Mutations in an antibody Fv directed at a putative Se/S carrier protein-like domain

The target was a putative Se/S carrier protein-like domain-containing protein, possibly represented here by a single domain. Its site combined a helix face, exposed strands and neighboring loops, with hydrophobic side chains set among charged ones. All structures and binding effects below were computed, and none was measured.

Target sequence: MLLLTFNHSHDAMHAETVIDRHSIKGRLIPTPERISAQCGLTLKLPEADIETIQQLMQAESIQPSGYYGVDNSGTYTTLSES

Starting Fv: VH: EVQLVESGGGLIQPGGSLRLSCAASGLTLSRYWMSWVRQAPGKGLEWVSVIFNNGQIYYADSVKGRFTISRDNSKNTLYLQMNSLRAEDTAVYYCARYGEVDISWGQGTLVTVSS VL: DIQMTQSPSSLSASVGDRVTITCQASQDVGFKLNWYQQKPGKAPKLLIYDADDLATGVPSRFSGSGSGTDFTFTISSLQPEDIATYYCQQLRSLQWTFGQGTRLEIK

The predicted pose of the binder on its target:
């Protein structure tokens, strides 16, 4: 499972629109407390590949504040931060 | 157990002001998206405002410039300051908490704007 | 603003009937559509989120389908406690607009 964090709601909503247009399953959620002391919006992508998502974000000039993986035990791993 | 309890509704004349409160228990309000939704008597639901957990705020066009959403994290309470009230603002006002896969609602507070 | 139009505005059905309510968006909302049940004098209750995901504790007779602009809400076998008004709401774009509601009665 892949999570993308955003500092601003318009970037998060834009990202959600982009993944929907590419038939990628995902939804916006409140950023999990364990990821950020900054409250924000997070795009939750259950089955997405990070390289695919990075390419889509770059193509649309969307810069998430971070990329996080979540394993089966619920442990969060930082994959990339801007 | 999550609870949202609205208060502060009442009868007010056009042009008046009211402040609604939504006290939350069983959750930390600032971790979630908080929204106000209203319903005029006998009518449908109308979205009014949202404050995201990062503090960004949005309003329905019908209330921009007159209503202000805010929160007090130390009291775990959401507010709606309503100024320059009009008859069309008469409604039951609900607060709603948007979680990851669920929405919790209060039972509402009635605002009546009438001469 | 994205306008949400529900059909029908009201309906009557018998216990055990299959009930279908539709919601049409004026613009593409992807999957960002919720369905709510509201009983008289009560707050709304979330039934379906993201077009087809059942909310926690909601009976399986409720379902949703669709994407883009055309959405369907179904009760597979109507129960007496399902008397309510049902609303759709899009959450793709602010303003987070609701449909006008569909009032459901038992014959």
């Amino acid at each position: 499972m892949l999570l993308l964090t955003f500092n601003h709601s318009h970037d998060a909503m834009h990202a959600e629109t982009v993944i929907d247009r590419h038939s990628i399953k995902g939804r916006l959620i409140p950023t999990p407390e364990r990821i950020s002391a900054q409250c924000g919006l997070t795009l939750k992508l259950p089955e997405a590949d990070i390289e695919t998502i990075q390419q889509l974000m770059q193509a649309e000039s969307i810069q998430p504040s971070g990329y996080y993986g979540v394993d089966n035990s619920g442990t969060y791993t930082t994959l990339s931060e801007s | 157990e999550v609870q949202l309890v609205e208060s502060g509704g009442g009868l007010i004349q056009p042009g008046g002001s009211l402040r609604l409160s939504c006290a939350a228990s069983g959750l930390t309000l600032s971790r979630y998206w908080m929204s106000w939704v209203r319903q005029a008597p006998g009518k449908g639901l109308e979205w009014v405002s949202v404050i995201f957990n990062n503090g960004q705020i949005y309003y329905a066009d019908s209330v921009k410039g007159r209503f202000t959403i805010s929160r007090d994290n130390s009291k775990n309470t959401l507010y709606l300051q309503m100024n320059s009230l009009r008859a069309e603002d008469t409604a039951v006002y609900y607060c709603a908490r948007y979680g990851e896969v669920d929405i919790s609602w209060g039972q509402g507070t009635l605002v009546t704007v009438s001469s | 603003d994205i306008q949400m139009t529900q059909s029908p505005s009201s309906l009557s059905a018998s216990v055990g009937d299959r009930v279908t309510i539709t919601c049409q968006a004026s613009q593409d909302v992807g999957f960002k559509l919720n369905w709510y049940q509201q009983k008289p004098g009560k707050a709304p209750k979330l039934l379906i989120y993201d077009a087809d995901d059942l909310a926690t504790g909601v009976p399986s007779r409720f379902s949703g389908s669709g994407s883009g602009t055309d959405f369907t809400f179904t009760i597979s076998s109507l129960q007496p406690e399902d008397i309510a008004t049902y609303y759709c709401q899009q959450l793709r774009s602010l303003q987070w607009t609701f449909g006008q509601g569909t009032r459901l009665e038992i014959k």

Binder residues are marked HC (heavy chain) or LC (light chain), and unmarked residues belong to the target. Numbering is sequential along each chain. At the start, HC Trp33 and HC Phe52 covered a hydrophobic patch formed by Met13, Leu28, Ile29, Pro30 and Leu41. Salt bridges ringed the patch, including HC Glu100 to Lys44, LC Lys32 to Glu16 and LC Asp50 to Arg27. Each mutant was built on the running best, initially this Fv.

Modeling suggested that, with HC N53Y and HC N54K, the binder lost a great deal of affinity. The asparagines had hydrogen-bonded to the target backbone, HC Asn53 at Gly40 and HC Asn54 at Asn7. The mutant could not be placed reliably, perhaps because longer side chains did not suit so close an approach.

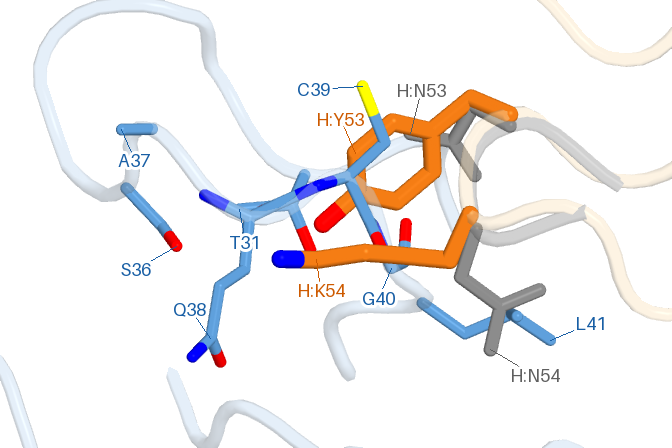
HC N53Y and HC N54K overlaid on the earlier pose near Thr31, Cys39 and Gly40, with old side chains gray, new ones orange and target residues blue. The close-ups each come from a single predicted structure, whose polar contacts are dashed; the text goes by what most predictions agree on, which may be fewer bonds.

With HC R31N and LC Y49F, predicted affinity was raised greatly. HC Asn31 replaced the arginine's salt bridge to Glu33 with a hydrogen bond, and LC Phe49 lay against Arg27 as the tyrosine had. HC Asn53 switched its backbone partner from Gly40 to Thr31. A shorter, less flexible partner may have suited Glu33, though neither mutation was tested alone. Both were carried into the new running best.

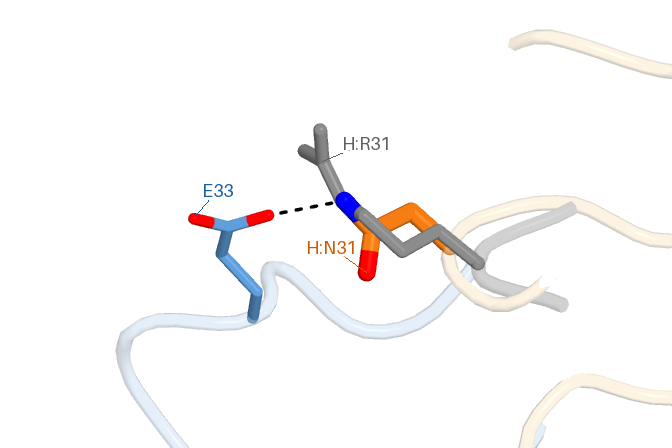
HC R31N beside Glu33.

Together, HC Y32R, HC Y58W and LC D50L seemed in the model to strongly disfavor complex formation. No dependable pose emerged. HC Tyr32 had only grazed Pro30, but HC Tyr58 had hydrogen-bonded to Ser9 and LC Asp50 had paired with Arg27. Leucine could not balance that arginine's charge, one plausible cause.

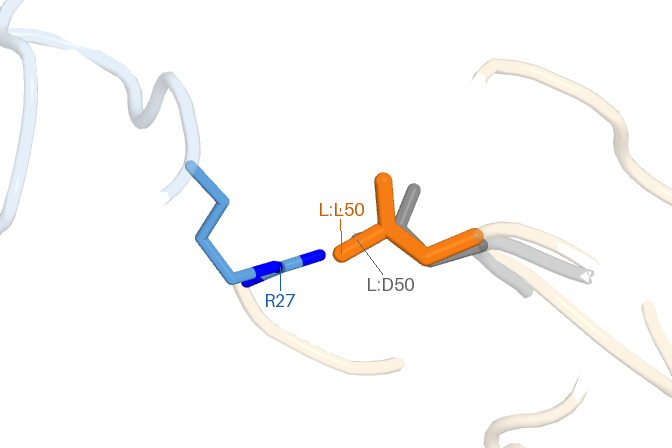
LC D50L overlaid on the earlier pose beside Arg27.

The combination of HC Y32H, HC N53Y and LC S93Q hurt predicted binding badly, leaving the pose uncertain. HC Tyr32 and LC Ser93 had been marginal contacts, whereas HC Asn53 had nestled against Pro30 and Gly40 and bonded to the Thr31 backbone. Suspicion therefore fell on the bulky ring at HC 53.

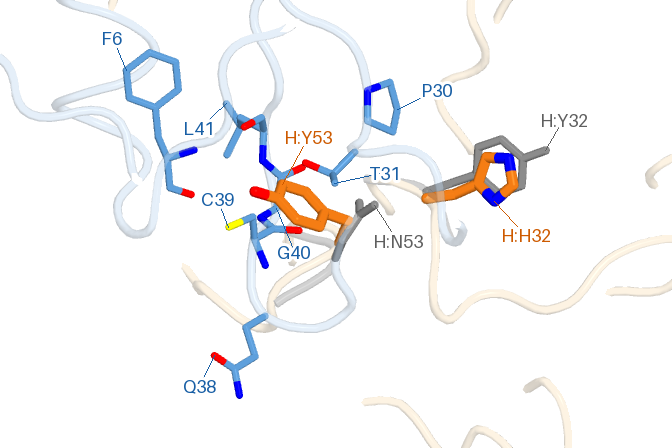
HC N53Y and HC Y32H overlaid on the earlier pose near Pro30, Thr31 and Gly40.

For HC N31L with LC F31Y, F49V and R92N, computed affinity decreased sharply. The pose shifted. HC Leu31 still touched Glu33 but could not hydrogen-bond to it, LC Tyr31 moved from Glu16 and Asp20 to Lys25, and LC Val49 scarcely reached Arg27. LC Asn92 lost the arginine's links to Thr17 and Asp20. These losses probably added up.

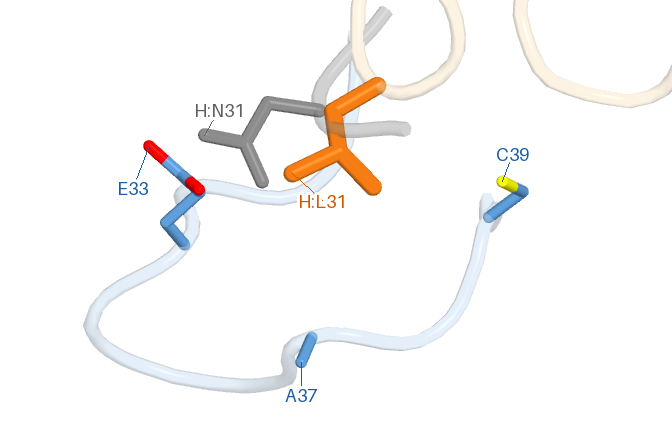
HC N31L near Glu33, Ala37 and Cys39.

The form carrying HC W33F and LC F31S was predicted to grip the target less tightly. HC Phe33 kept the tryptophan's hydrophobic partners but lacked the ring NH that had bonded to the Gly40 backbone. LC Ser31 traded an aromatic contact with Glu16 and Asp20 for a backbone hydrogen bond to Asp20. Two smaller side chains may have buried too little surface.

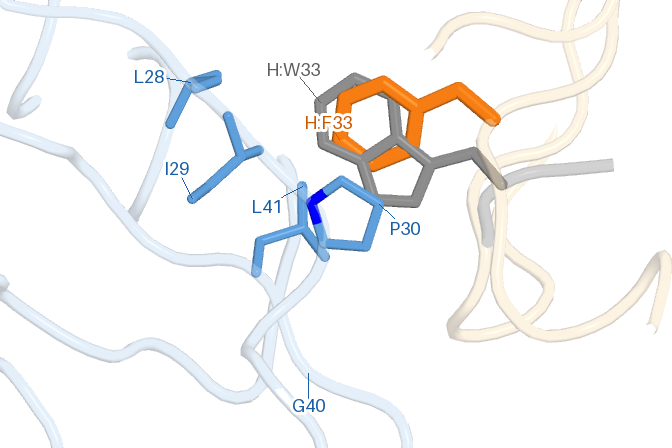
HC W33F among Leu28, Ile29, Pro30, Gly40 and Leu41.

Modeling suggested that, with HC F52Y, LC G30L and LC K32R, the binder lost much of its affinity. HC Phe52 had rested on Ser9 and Leu41, LC Gly30 had skimmed Asp20, and LC Lys32 had paired with Glu16. Arginine preserved the charge, so added bulk or altered shape seemed likelier causes, but without a trustworthy pose this remained a guess.

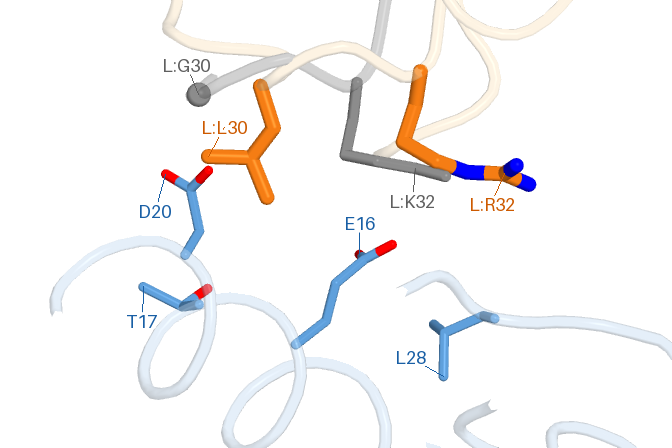
LC K32R and LC G30L near Glu16, Thr17 and Asp20.

With HC E100V and HC V101T, predicted affinity was lowered steeply, and the model found no convincing placement. HC Val101 had hardly met Arg27, while HC Glu100 had lain along Ile29 and formed a salt bridge with Lys44. Valine offered neither that reach nor that charge, which probably mattered.

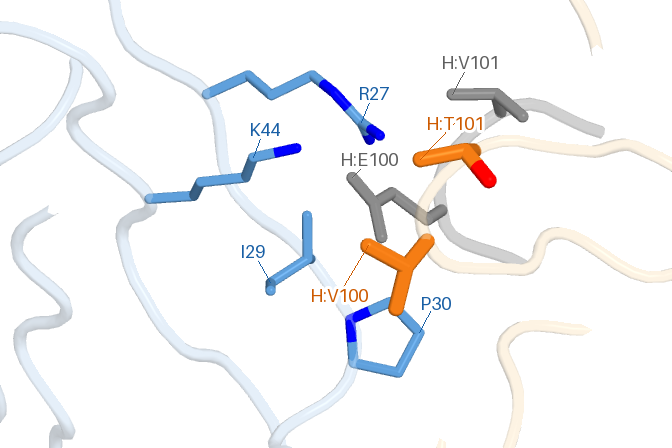
HC E100V and HC V101T near Arg27, Ile29 and Lys44.

HC N31G, F52Q and N53T with LC D50T appeared, by prediction, to disfavor the complex heavily. They removed the amide facing Glu33, the ring on Leu41, the amide at the Thr31 backbone and the charge opposite Arg27. The pose was unresolved, and no single cause could be picked out.

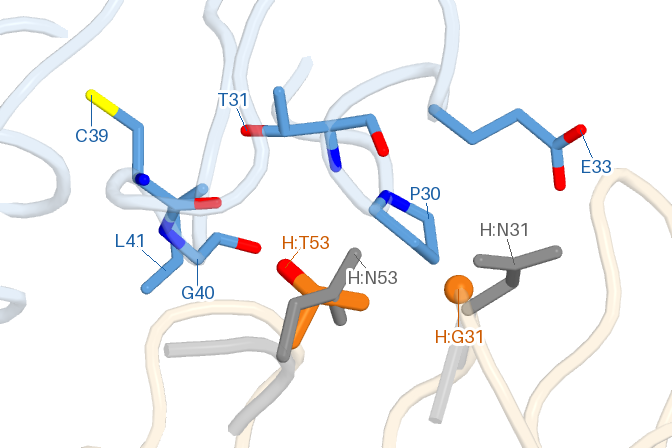
HC N53T and HC N31G overlaid on the earlier pose near Pro30, Thr31, Glu33 and Gly40.

The changes HC N31F, LC F31N and LC L94S hurt modeled binding. HC Phe31 touched Glu33 without the hydrogen bond, LC Asn31 kept only a faint contact with Asp20, and LC Ser94 lost the leucine's hold on Met13. The mutant had put a nonpolar ring against a carboxylate and a polar group by a methionine, both likely mismatches.

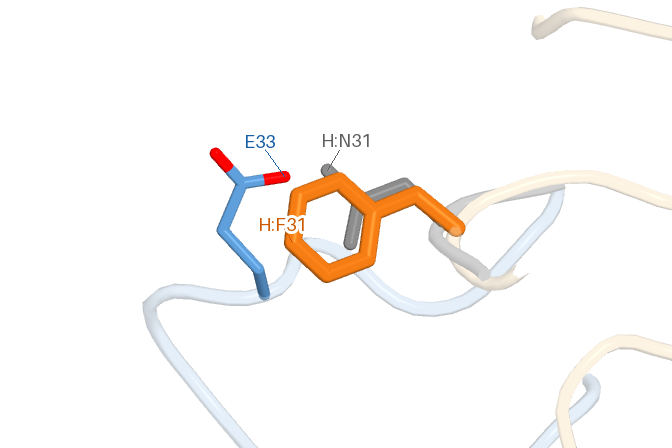
HC N31F beside Glu33.

For HC N53A with LC K32Y, computed affinity fell far below that of the running best. No reliable pose was obtained. Alanine had no side-chain group to bond to the Thr31 backbone, and tyrosine had no charge for Glu16. Making HC 53 smaller had not helped here, hinting that the amide mattered as well as size.

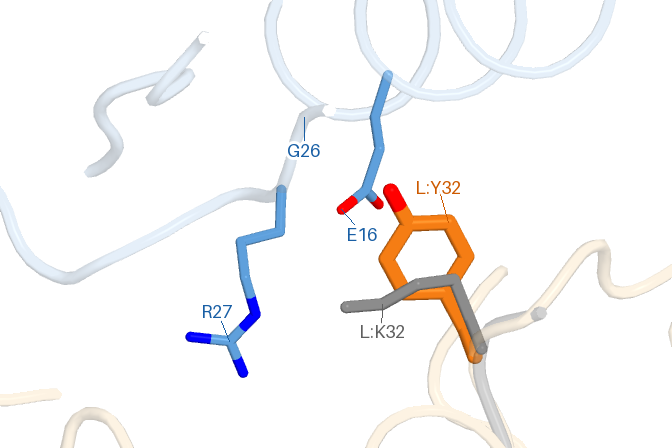
LC K32Y overlaid on the earlier pose near Glu16, Gly26 and Arg27.

The HC E100S, LC K32P form was expected to grip the target far less tightly, and its placement was unclear. The charges that had paired with Lys44 and Glu16 were both gone. Serine was polar but probably too short to stand in for glutamate, and proline may also have distorted the LC loop.

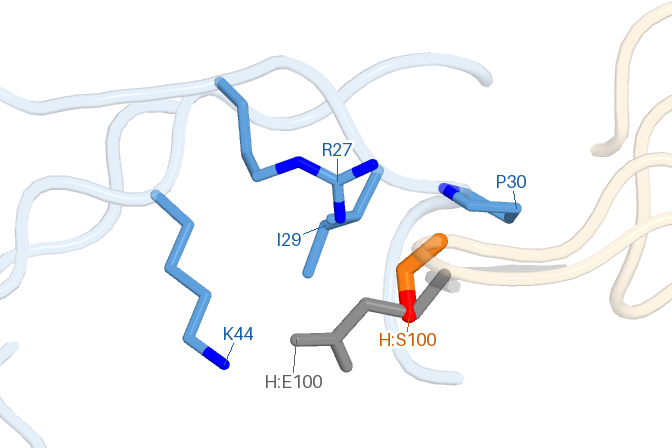
HC E100S overlaid on the earlier pose near Arg27, Ile29 and Lys44.

Modeling suggested that, with HC W33F, HC F52W and LC F31S, the binder gained affinity. The pose shifted. HC Trp52 covered Met13, Leu28 and Leu41, where the phenylalanine had touched Ser9 and Leu41, and HC Phe33 stayed on Ile29, Pro30 and Leu41. LC Ser31 moved to Lys25, LC Lys32 gained a salt bridge to Asp20, and HC Asn53 returned to the Gly40 backbone. HC W33F and LC F31S had been unfavorable as a pair, so HC F52W made the difference in this background, probably by filling the patch better. All three mutations entered the running best.

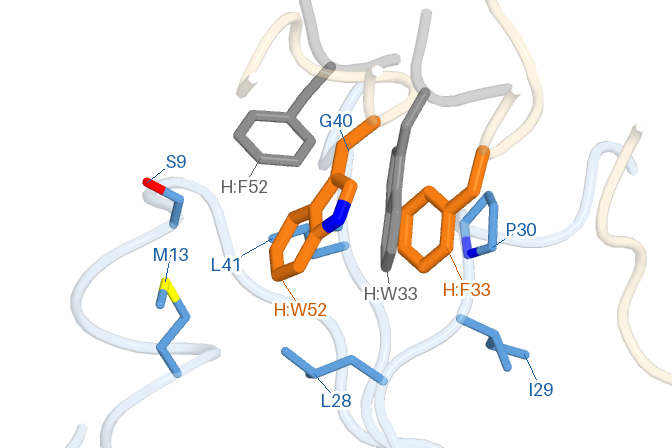
HC W33F and HC F52W near Met13, Leu28, Ile29, Pro30 and Leu41.

With HC N53Y and LC D52I, predicted affinity was lowered greatly. HC Asn53 had sat against Pro30 and bonded to the Gly40 backbone, and LC Asp52 had paired with Lys25. As in the earlier mutants with tyrosine at HC 53, no firm pose emerged, although the lost acid could also have contributed.

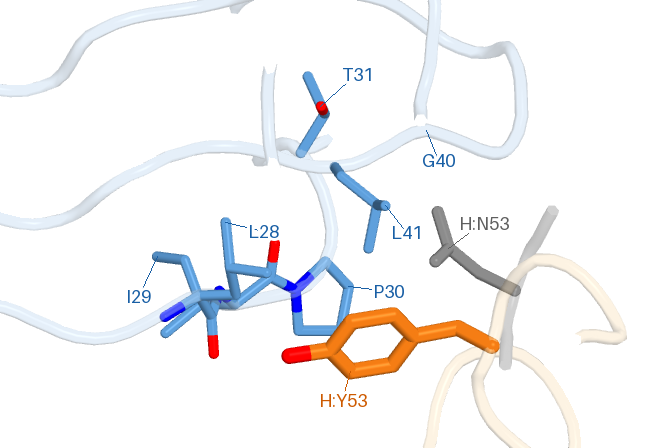
HC N53Y near Pro30, Thr31 and Gly40.

HC V101N and I103V with LC G30K and R92H seemed in the model to favor complex formation. HC Asn101 turned a glancing contact with Lys44 into a hydrogen bond, and HC Glu100 gained one to Tyr76. LC His92 gave up the arginine's salt bridge to Asp20, while LC Lys30 came to lie against that residue, perhaps compensating. HC 103 had no lasting target contact before or after. The gain could not be assigned to one mutation, and all four joined the running best.

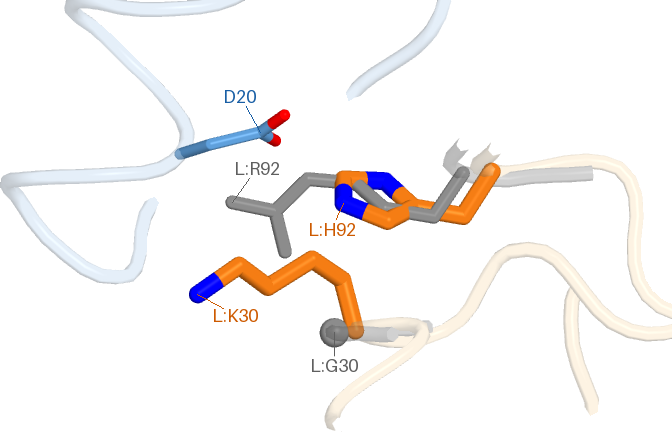
LC R92H and LC G30K beside Asp20.

The set HC Y32W, HC F33L and LC K32S hurt predicted binding severely, with no credible pose. HC Tyr32 had been peripheral, but HC Phe33 had covered Ile29, Pro30 and Leu41, and LC Lys32 had bridged Glu16 and Asp20. Losing the flat ring, the charge or both could have explained the result.

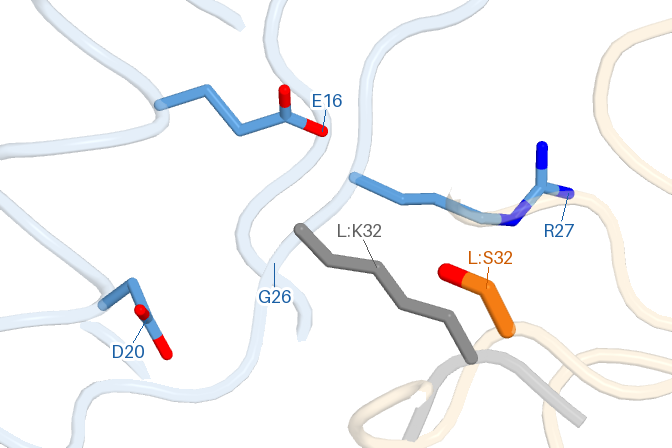
LC K32S near Glu16, Asp20 and Arg27.

For HC Y32P with LC L94W, computed affinity decreased. LC Trp94 made fuller contact with Met13 than the leucine had, and HC Pro32, like the tyrosine, only brushed Pro30. However, the adjacent HC Asn31 lost its hold on Glu33, suggesting that proline had disturbed the loop.

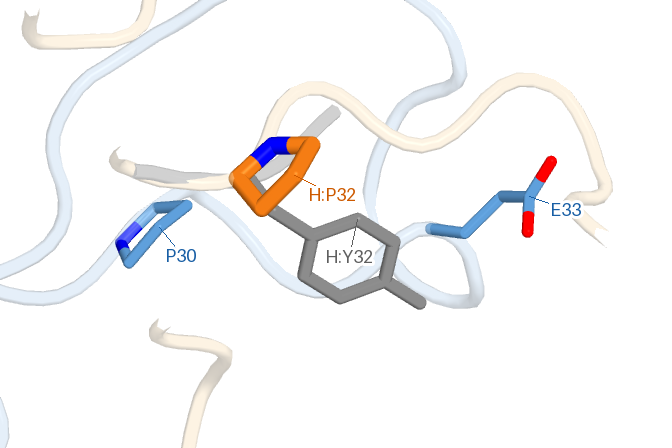
HC Y32P near Pro30 and Glu33.

The form with HC F33I and LC D53N was predicted to grip much less tightly, and it could not be positioned with confidence. Branched isoleucine may have fitted Ile29, Pro30 and Leu41 less well than the ring had. Asparagine kept the shape of LC Asp53 but not the charge that had paired with Lys25.

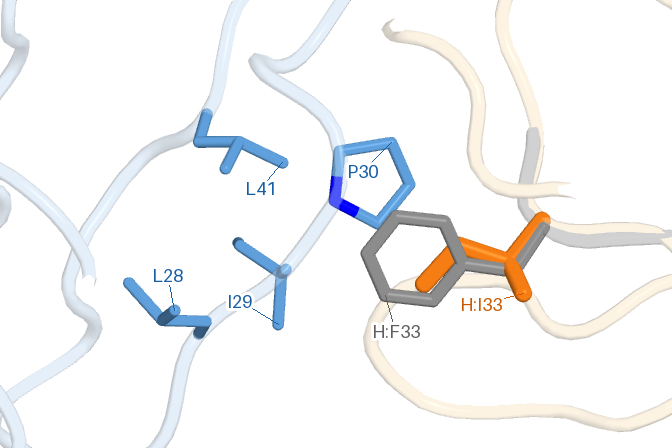
HC F33I overlaid on the earlier pose among Leu28, Ile29, Pro30 and Leu41.

The best design overall carried HC R31N, W33F, F52W, V101N and I103V, with LC G30K, F31S, Y49F and R92H. It was predicted to bind far better than the starting Fv, with a confidently modeled interface.

Final Fv: VH: EVQLVESGGGLIQPGGSLRLSCAASGLTLSNYFMSWVRQAPGKGLEWVSVIWNNGQIYYADSVKGRFTISRDNSKNTLYLQMNSLRAEDTAVYYCARYGENDVSWGQGTLVTVSS VL: DIQMTQSPSSLSASVGDRVTITCQASQDVKSKLNWYQQKPGKAPKLLIFDADDLATGVPSRFSGSGSGTDFTFTISSLQPEDIATYYCQQLHSLQWTFGQGTRLEIK

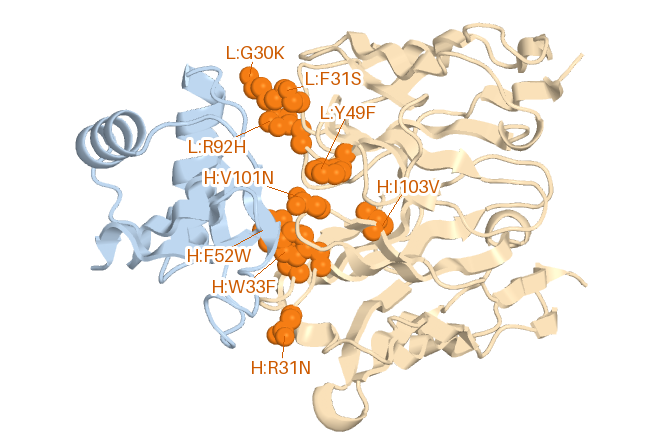
The whole final complex, with the target pale blue, the binder pale orange and side chains that differ from the start as orange spheres.

Since mutations came in groups, most preferences were inferred. The predictions favored an aromatic center, with tryptophan at HC 52 over Met13, Leu28 and Leu41, and phenylalanine at HC 33 over Ile29 and Pro30. Around it they favored asparagines, at HC 31 for Glu33, HC 53 for the target backbone and HC 101 for Lys44. They also favored matched charges: lysine at LC 32 for Glu16 and Asp20, perhaps aided by lysine at LC 30, glutamate at HC 100 beside Lys44, and aspartates at LC 50, 52 and 53 facing Arg27 and Lys25.

The predictions argued against replacing HC Asn53, HC Glu100 or LC Lys32, neutralizing those LC aspartates, or placing an aliphatic side chain at HC 33, a nonpolar one at HC 31 or proline at HC 32. Not every salt bridge was needed, as those from HC 31 and LC 92 were given up in mutants that improved. What the modeled target rewarded was a well-filled hydrophobic patch ringed by closely fitted polar partners.